The target was methylated-DNA--protein-cysteine methyltransferase from the Terrabacteria group.

Target sequence: MTSFGLLESPVGVIGIESDGTAITRVTWTTSIPASGADTVLSAALEQLGAYFSGDLTTFDVPIDLGRQTPVTRAVLETLYETVGHGESITYGELAARSGTEVPARAIGSIMGANPIPLIVPCHRVVAGDGLGGYSGGAPGEGLATKRWLLEHEGVLPRSLF

Starting minibinder sequence: QIEAIFEKYKDNKAKLIDAMYDYMDELAKERGEMPFEEMRQYPDSEAYQIMSEAMQELLEYMSNPSMSLEEARARVEAALAKLQ

Predicted complex (target, then binder):
């Protein structure tokens, strides 16, 4: 049975979905009401809350990316396993590190298809000349959300101007 | 034309994917949308979801040696047929 939780955060209301054994989705879609409960969902809600408070840098909950093409899975797993809190990677560097022949342009689409943002840290993937894009956040707020997350993690300096 | 792009890049899946991103940007422009690469800021957009589905078929093609070029093109065209 699927459980769904909501968390208020500095970047909006975040929905978290659990299948009872793993987190399967993180979303900014606020029209889905909270329903059900399970210990995996409760742990993820607590950890995301601690993350936003600055008290947690590494998530420790089971995740399930669901059905993914082998290329997409390799890229998402490489990101999840190798780009930690306070770090960033470019689209081209992630493509190369993934060990696939995927063109760097495809990395953006793969990041947009990430079912579990924040925990699988697609916000840490940036362009060589700027932030790039981001599918998270409220509609139209993607880049503001991405910037906030990177400043929060210390990847970008907080604005002094 | 999608068929021409697939024929031109039939021997290089990565270049095919790159060319299809150019195609998707032009398609978005013809529809009065922002460039496809920027549309992911609006993940609930029906147009974005359809175009993204099409590109996911190409990622499947890239990683699936059993899928023919013709099957990949058919899947991309079937996904894009949903655009209004």
């Amino acid at each position: 049975m699927t459980s769904f939780g909501l968390l208020e955060s500095p970047v909006g209301v975040i929905g978290i979905e659990s299948d009872g054994t793993a987190i399967t989705r993180v979303t900014w879609t606020t029209s889905i009401p909270a329903s059900g409960a399970d210990t995996v969902l409760s742990a993820a809600l607590e950890q995301l809350g601690a993350y936003f408070s600055g008290d947690l840098t590494t998530f420790d909950v089971p995740i399930d990316l669901g059905r993914q093409t082998p290329v997409t899975r390799a890229v998402l797993e490489t990101l999840y396993e190798t780009v930690g809190h306070g770090e960033s990677i470019t689209y081209g560097e992630l493509a190369a590190r993934s060990g696939t022949e995927v063109p760097a342009r495809a990395i953006g689409s793969i990041m947009g298809a990430n079912p579990i943002p924040l925990i699988v840290p697609c916000h840490r993937v940036v362009a060589g000349d700027g932030l790039g894009g981001y599918s998270g956040g409220a509609p139209g707020e993607g880049l503001a959300t991405k910037r906030w997350l990177l400043e929060h993690e210390g990847v970008l300096p907080r604005s002094l101007f | 034309q999608i068929e021409a792009i697939f024929e031109k890049y039939k021997d290089n899946k990565a270049k095919l994917i790159d060319a299809m991103y150019d195609y998707m940007d032009e398609l978005a422009k013809e529809r009065g949308e922002m460039p496809f690469e920027e549309m992911r800021q609006y993940p609930d957009s029906e147009a974005y979801q359809i175009m993204s589905e099409a590109m996911q078929e190409l990622l499947e093609y890239m990683s699936n040696p059993s899928m023919s070029l013709e099957e990949a093109r058919a899947r991309v065209e079937a996904a894009l047929a949903k655009l209004q």

All structures and outcomes described here were predicted, and none came from a binding measurement.

## Variant 1: position 56

Replacing binder Gln56 with Tyr left the ranking essentially unchanged. The glutamine, in helix 4, had grazed target Thr69, Thr72, Ser109 and Ala113. The ring settled against Thr69, but binder Glu37 lost its salt bridge to target Arg105. The starting design remained the reference.

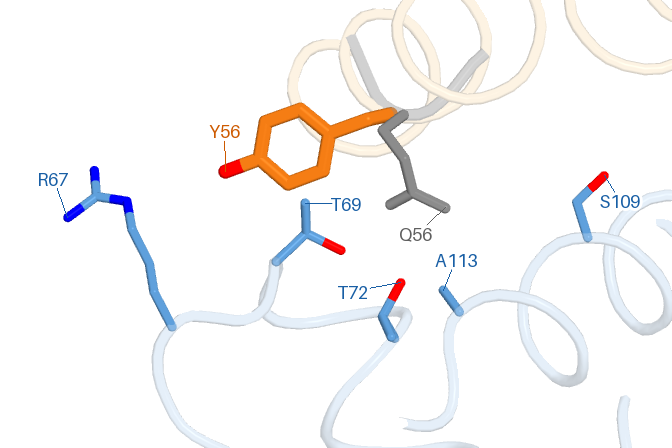
Gln56 to Tyr near target Thr69, Thr72, Ser109 and Ala113, with the old side chain gray, the new one orange and target residues blue. The close-ups each come from a single predicted structure, whose polar contacts are dashed; a bond that most other predictions lack is treated as absent in the text.

## Variant 2: position 21

Changing binder Tyr21 to Met raised computed binding sharply. The tyrosine, in helix 2, had rested against target Arg105, Ala106 and Ser109 and hydrogen-bonded to the serine. Methionine retained only the packing on Arg105 and Ala106, while binder Met55 now reached Ser109. A slimmer, flexible side chain may have let the binder fit this target helix better, outweighing the lost hydrogen bond. This variant became the reference.

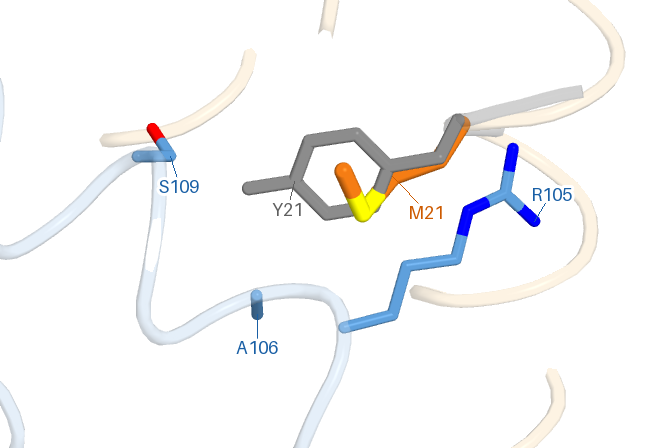
Tyr21 to Met beside target Arg105, Ala106 and Ser109.

## Variant 3: positions 14 and 40

With binder Ala14 changed to Val and Arg40 to His, the design ranked far lower. Valine firmed up a marginal contact with target Pro103. Arg40, in helix 3, had hydrogen-bonded to target Tyr91, Ser135 and the backbone of Gly108 and Gly133, despite lying near the like-charged Lys146. The shorter histidine merely lay against the glycines, and binder Asp18 also lost its bond to target Arg105. The missing bonds were the likelier cause, although neither replacement was tested alone. Both were discarded.

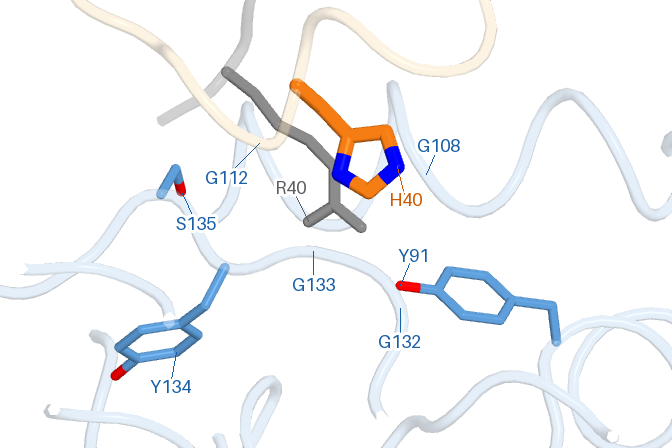
Arg40 to His among target Tyr91, Gly108, Gly133 and Ser135.

## Variant 4: positions 44 and 48

The modelled interface deteriorated when binder Asp44 was changed to Asn and Tyr48 to Phe. Loop position 44 had no stable contact with the target in either form. Tyr48, in helix 4, had brushed target Ser109 and Gly112, which phenylalanine no longer did. So small a difference did not readily explain the decline, and the reference was retained.

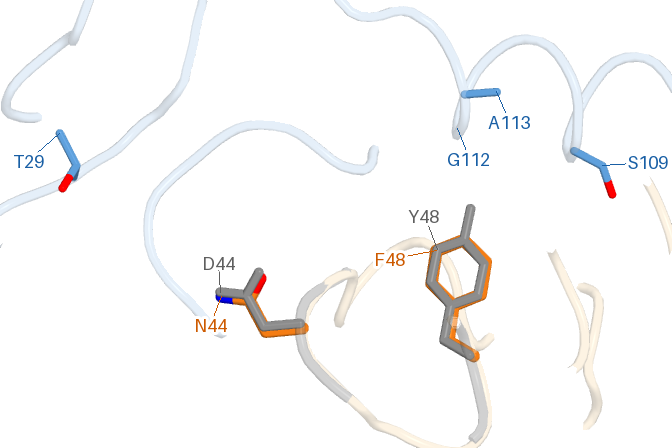
Tyr48 to Phe and Asp44 to Asn, with target Thr29, Ser109, Gly112 and Ala113.

## Variant 5: positions 48 and 62

Binder Tyr48 to Asn, combined with Met62 to Lys, lowered computed binding. Asparagine lost the tyrosine's faint contacts. Met62, in helix 4, had packed against target Val71, Glu101 and Val102, whereas lysine left Val71 and hydrogen-bonded to the backbone of target Thr100. Binder Met55 also lost contact with target Ser109. A charged group may have suited the valines poorly, but removing Tyr48 could equally have mattered. Neither replacement was kept.

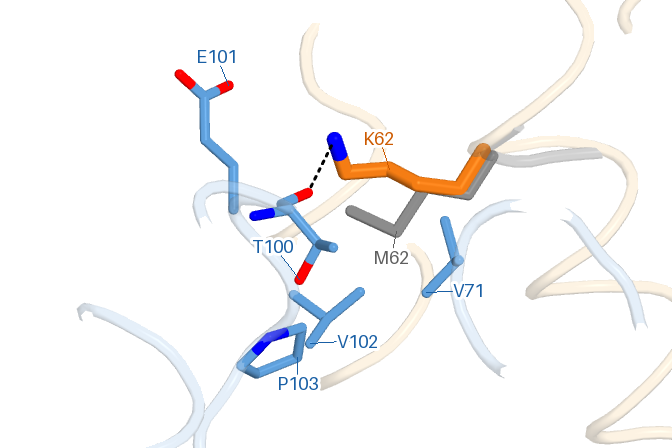
Met62 to Lys near target Val71, Thr100, Glu101 and Val102.

## Variant 6: positions 36 and 62

Changing binder Phe36 to Tyr and Met62 to Leu improved the modelled interface. Phe36, in helix 3, had only skimmed target Ser109, and the added hydroxyl supplied a hydrogen bond to it. Leucine preserved the packing on target Val71, Glu101 and Val102 with a less flexible hydrophobic side chain. Either could have contributed, and both passed into the new reference.

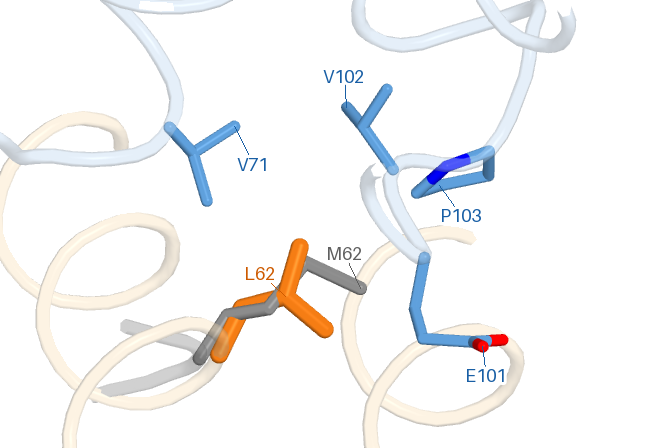
Met62 to Leu against target Val71, Glu101 and Val102.

## Variant 7: position 69

Binder Leu69 to Asn made no appreciable difference to the ranking. Neither side chain at this helix 5 position made a lasting contact with the target, which probably explained the tolerance. The reference kept its leucine.

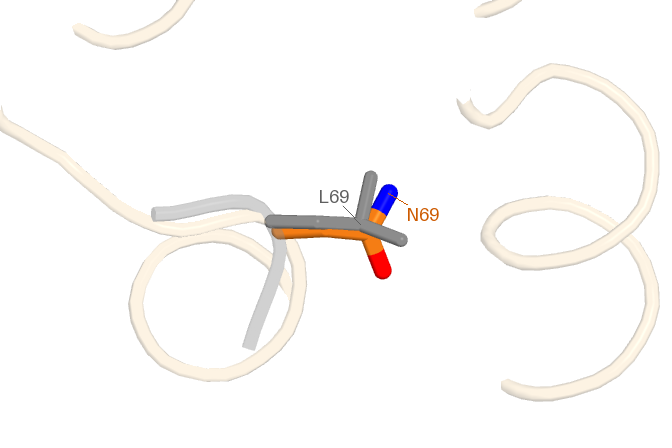
Leu69 to Asn, with no target residue close enough to be drawn.

## Variant 8: positions 18 and 59

Computed binding fell steeply with binder Asp18 changed to Trp and Leu59 to Gln. Asp18, in helix 2, had formed a backbone hydrogen bond with target Arg105, and Leu59, in helix 4, had packed against target Ile110. The variant could not be placed reliably on the target, so its contacts were unknown. A bulky ring near Arg105 or a polar amide against Ile110 could each have been disruptive. Both replacements were dropped.

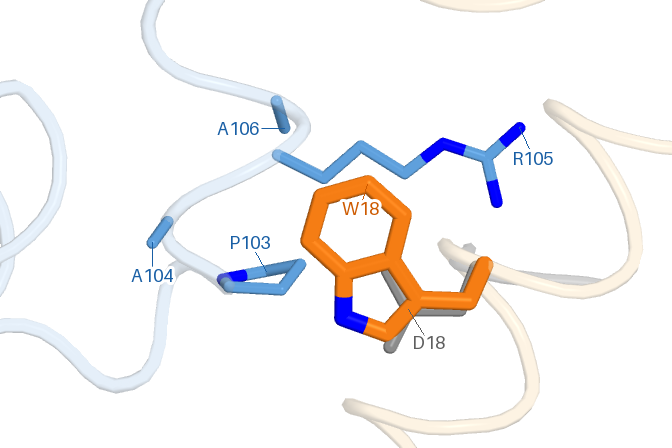
Asp18 to Trp, laid onto the reference pose, near target Pro103, Ala104, Arg105 and Ala106.

## Variant 9: position 43

The variant with binder Pro43 changed to Phe ranked much lower. Phenylalanine packed against target Ser135, which the proline had scarcely reached, while binder Glu37 stopped packing on target Arg105. These contacts hardly accounted for so large a fall. Proline restricts the backbone and may have held the loop after helix 3 in a useful shape. It stayed in the reference.

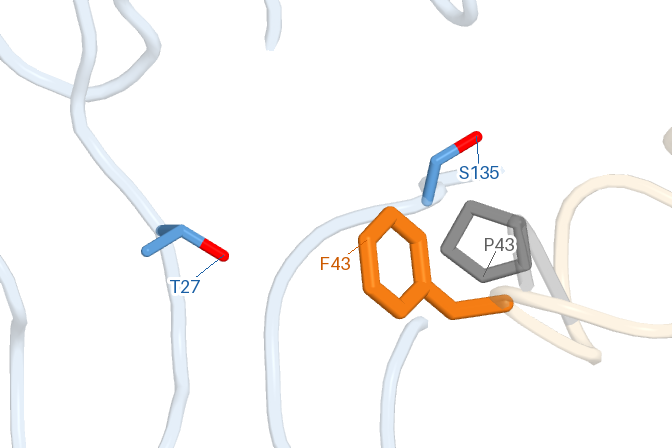
Pro43 to Phe near target Thr27 and Ser135.

## Variant 10: positions 37 and 40

Binder Glu37 to Ala together with Arg40 to Glu made the modelled interface deteriorate. Alanine gave up the salt bridge and packing with target Arg105. Glu40 touched target Gly133 and bonded to the backbone of Tyr134, but reproduced none of the arginine's hydrogen bonds. A carboxylate cannot donate to backbone carbonyls as arginine can, which probably contributed. The pair was not carried forward.

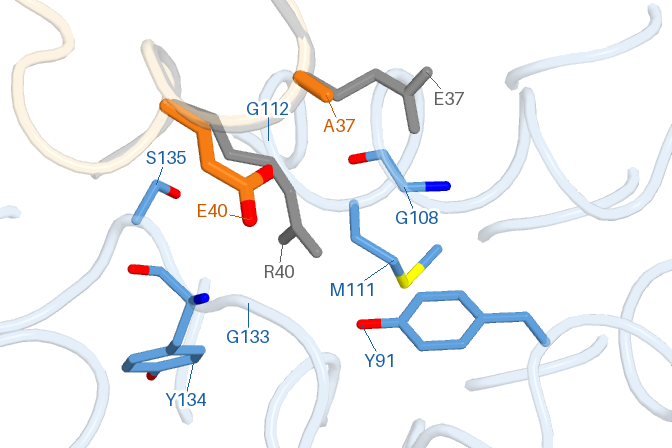
Arg40 to Glu and Glu37 to Ala, with target Tyr91, Gly108, Gly133, Tyr134 and Ser135.

## Variant 11: position 28

When binder Ala28 was changed to Leu, computed binding went up. Neither residue at this helix 2 position was in steady contact with the target, yet other contacts shifted. Binder Met21 gained a backbone hydrogen bond with target Arg105, and binder Tyr36 packed against target Ser109. Binder Glu37 exchanged its contacts with Arg105 for a hydrogen bond to target Tyr91. Leucine may have acted indirectly, by adjusting how the binder's helices sat together. This variant became the reference.

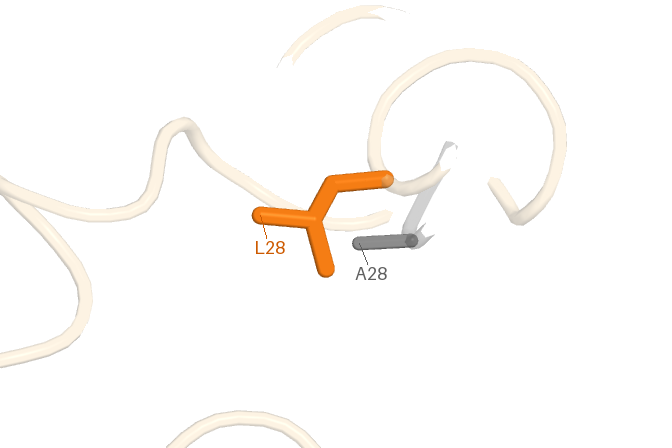
Ala28 to Leu, with no target residue within drawing range.

## Variant 12: position 60

Replacing binder Glu60 with Leu left computed binding about level. In helix 4, leucine turned a glancing contact with target Thr69 into packing, but binder Ser63 lost its hydrogen bond to the backbone of target Val71. The two effects may have cancelled, and the reference was unchanged.

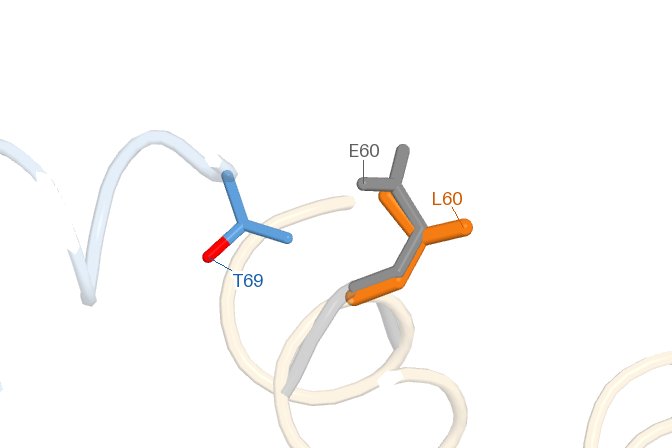
Glu60 to Leu beside target Thr69.

## Variant 13: positions 21 and 40

Binder Met21 to Trp with Arg40 to Leu ranked far below the reference. Tryptophan extended the packing to target Ser109 but lost the backbone bond with Arg105, and binder Asp25 lost its salt bridge to that arginine. Leu40, whose side chain cannot hydrogen-bond, touched only target Gly133, and binder Glu37 came away from target Tyr91. The damage could not be apportioned between the replacements, and neither was kept.

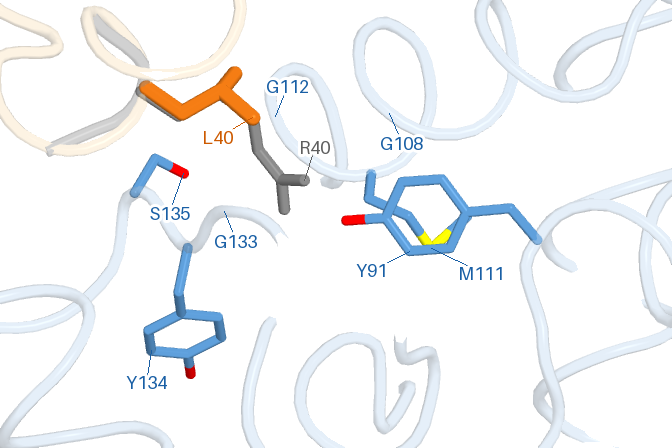
Arg40 to Leu among target Tyr91, Gly108, Met111, Gly133 and Tyr134.

## Variant 14: position 40

On its own, binder Arg40 to Glu caused a large drop in computed binding. Glutamate lay against target Gly133, Tyr134 and Ser135, but all the arginine's hydrogen bonds vanished, along with its packing on target Gly108 and Met111. Binder Glu37 also lost its hold on target Tyr91 and Gly133. The site appeared to need a long hydrogen-bond donor, and Arg40 was retained.

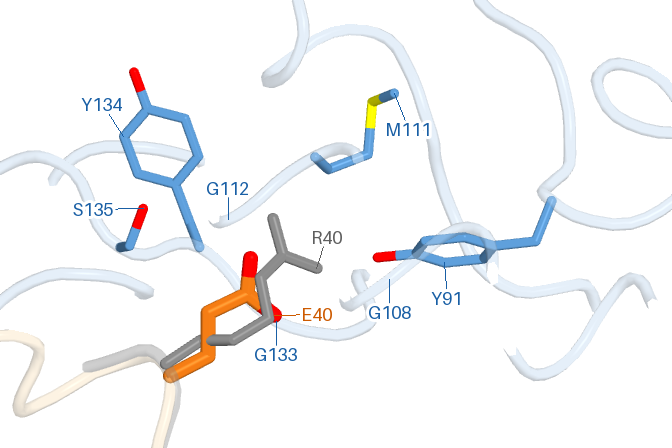
Arg40 to Glu near target Tyr91, Gly108, Met111, Gly133, Tyr134 and Ser135.

## Variant 15: position 40

With binder Arg40 changed to Trp, the modelled interface deteriorated severely. The ring spread over target Gly133, Tyr134, Ser135, Gly142 and Leu143 but formed no hydrogen bonds. Binder Glu37 again left target Tyr91, and binder Met21 lost its bond with target Arg105. Broad packing apparently could not substitute for the arginine's polar network, so the reference stood.

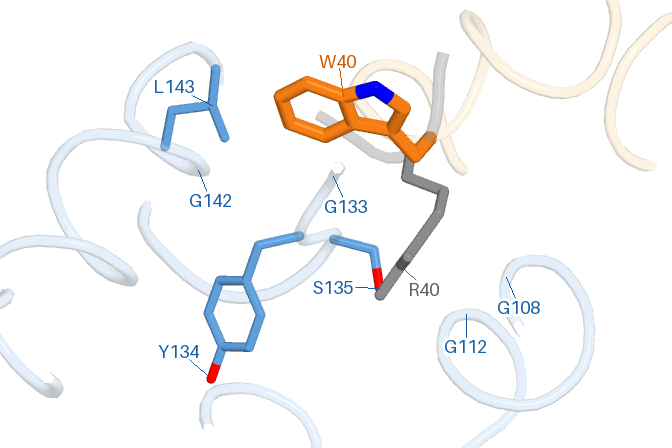
Arg40 to Trp against target Gly133, Tyr134, Ser135, Gly142 and Leu143.

## The resulting design

Variant 11 was the best overall, combining Tyr21 to Met, Ala28 to Leu, Phe36 to Tyr and Met62 to Leu. It ranked far above the starting design, and its interface was predicted with confidence.

Final sequence: QIEAIFEKYKDNKAKLIDAMMDYMDELLKERGEMPYEEMRQYPDSEAYQIMSEAMQELLEYLSNPSMSLEEARARVEAALAKLQ

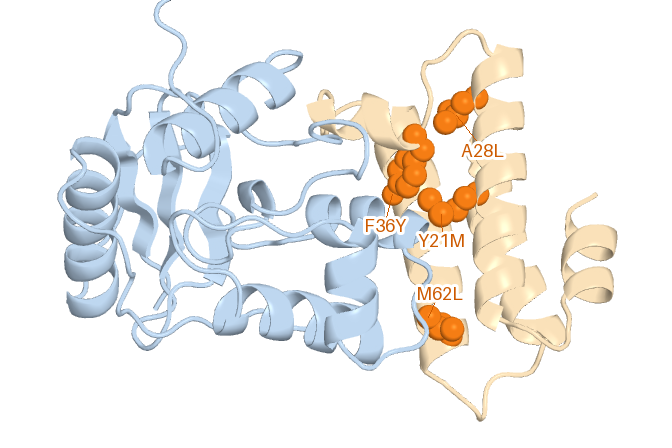
The final complex, with the target pale blue, the binder pale orange and the side chains that differ from the start as orange spheres.

The predictions favored arginine at binder position 40, bonding to target Tyr91 and the backbone of Gly108 and Gly133, with binder Glu37 alongside. Every variant lacking it ranked lower, whether it carried His, Glu, Leu or Trp. Around target Arg105, the favored design placed Asp18, Asp22 and Asp25, the latter pair forming salt bridges, and methionine was preferred to an aromatic ring at position 21.

Along helix 4, hydrophobic Met55, Leu59 and Leu62 covered target Ala106, Ile110 and the Val71 and Val102 patch, respectively. Binder Tyr36 offered a hydroxyl to target Ser109, although its benefit was not separated from that of Leu62. Binder Gln41 and Tyr42 met the target stretch from Pro139 to Leu143, and Leu28 helped from outside the interface.

The predictions argued against replacing Arg40 or putting phenylalanine in place of Pro43. They also cautioned, on the evidence of paired replacements only, against bulk at position 18, polar side chains at 59 and 62, and removing Tyr48. Extra packing on target Thr69 from binder position 56 or 60 brought no predicted gain.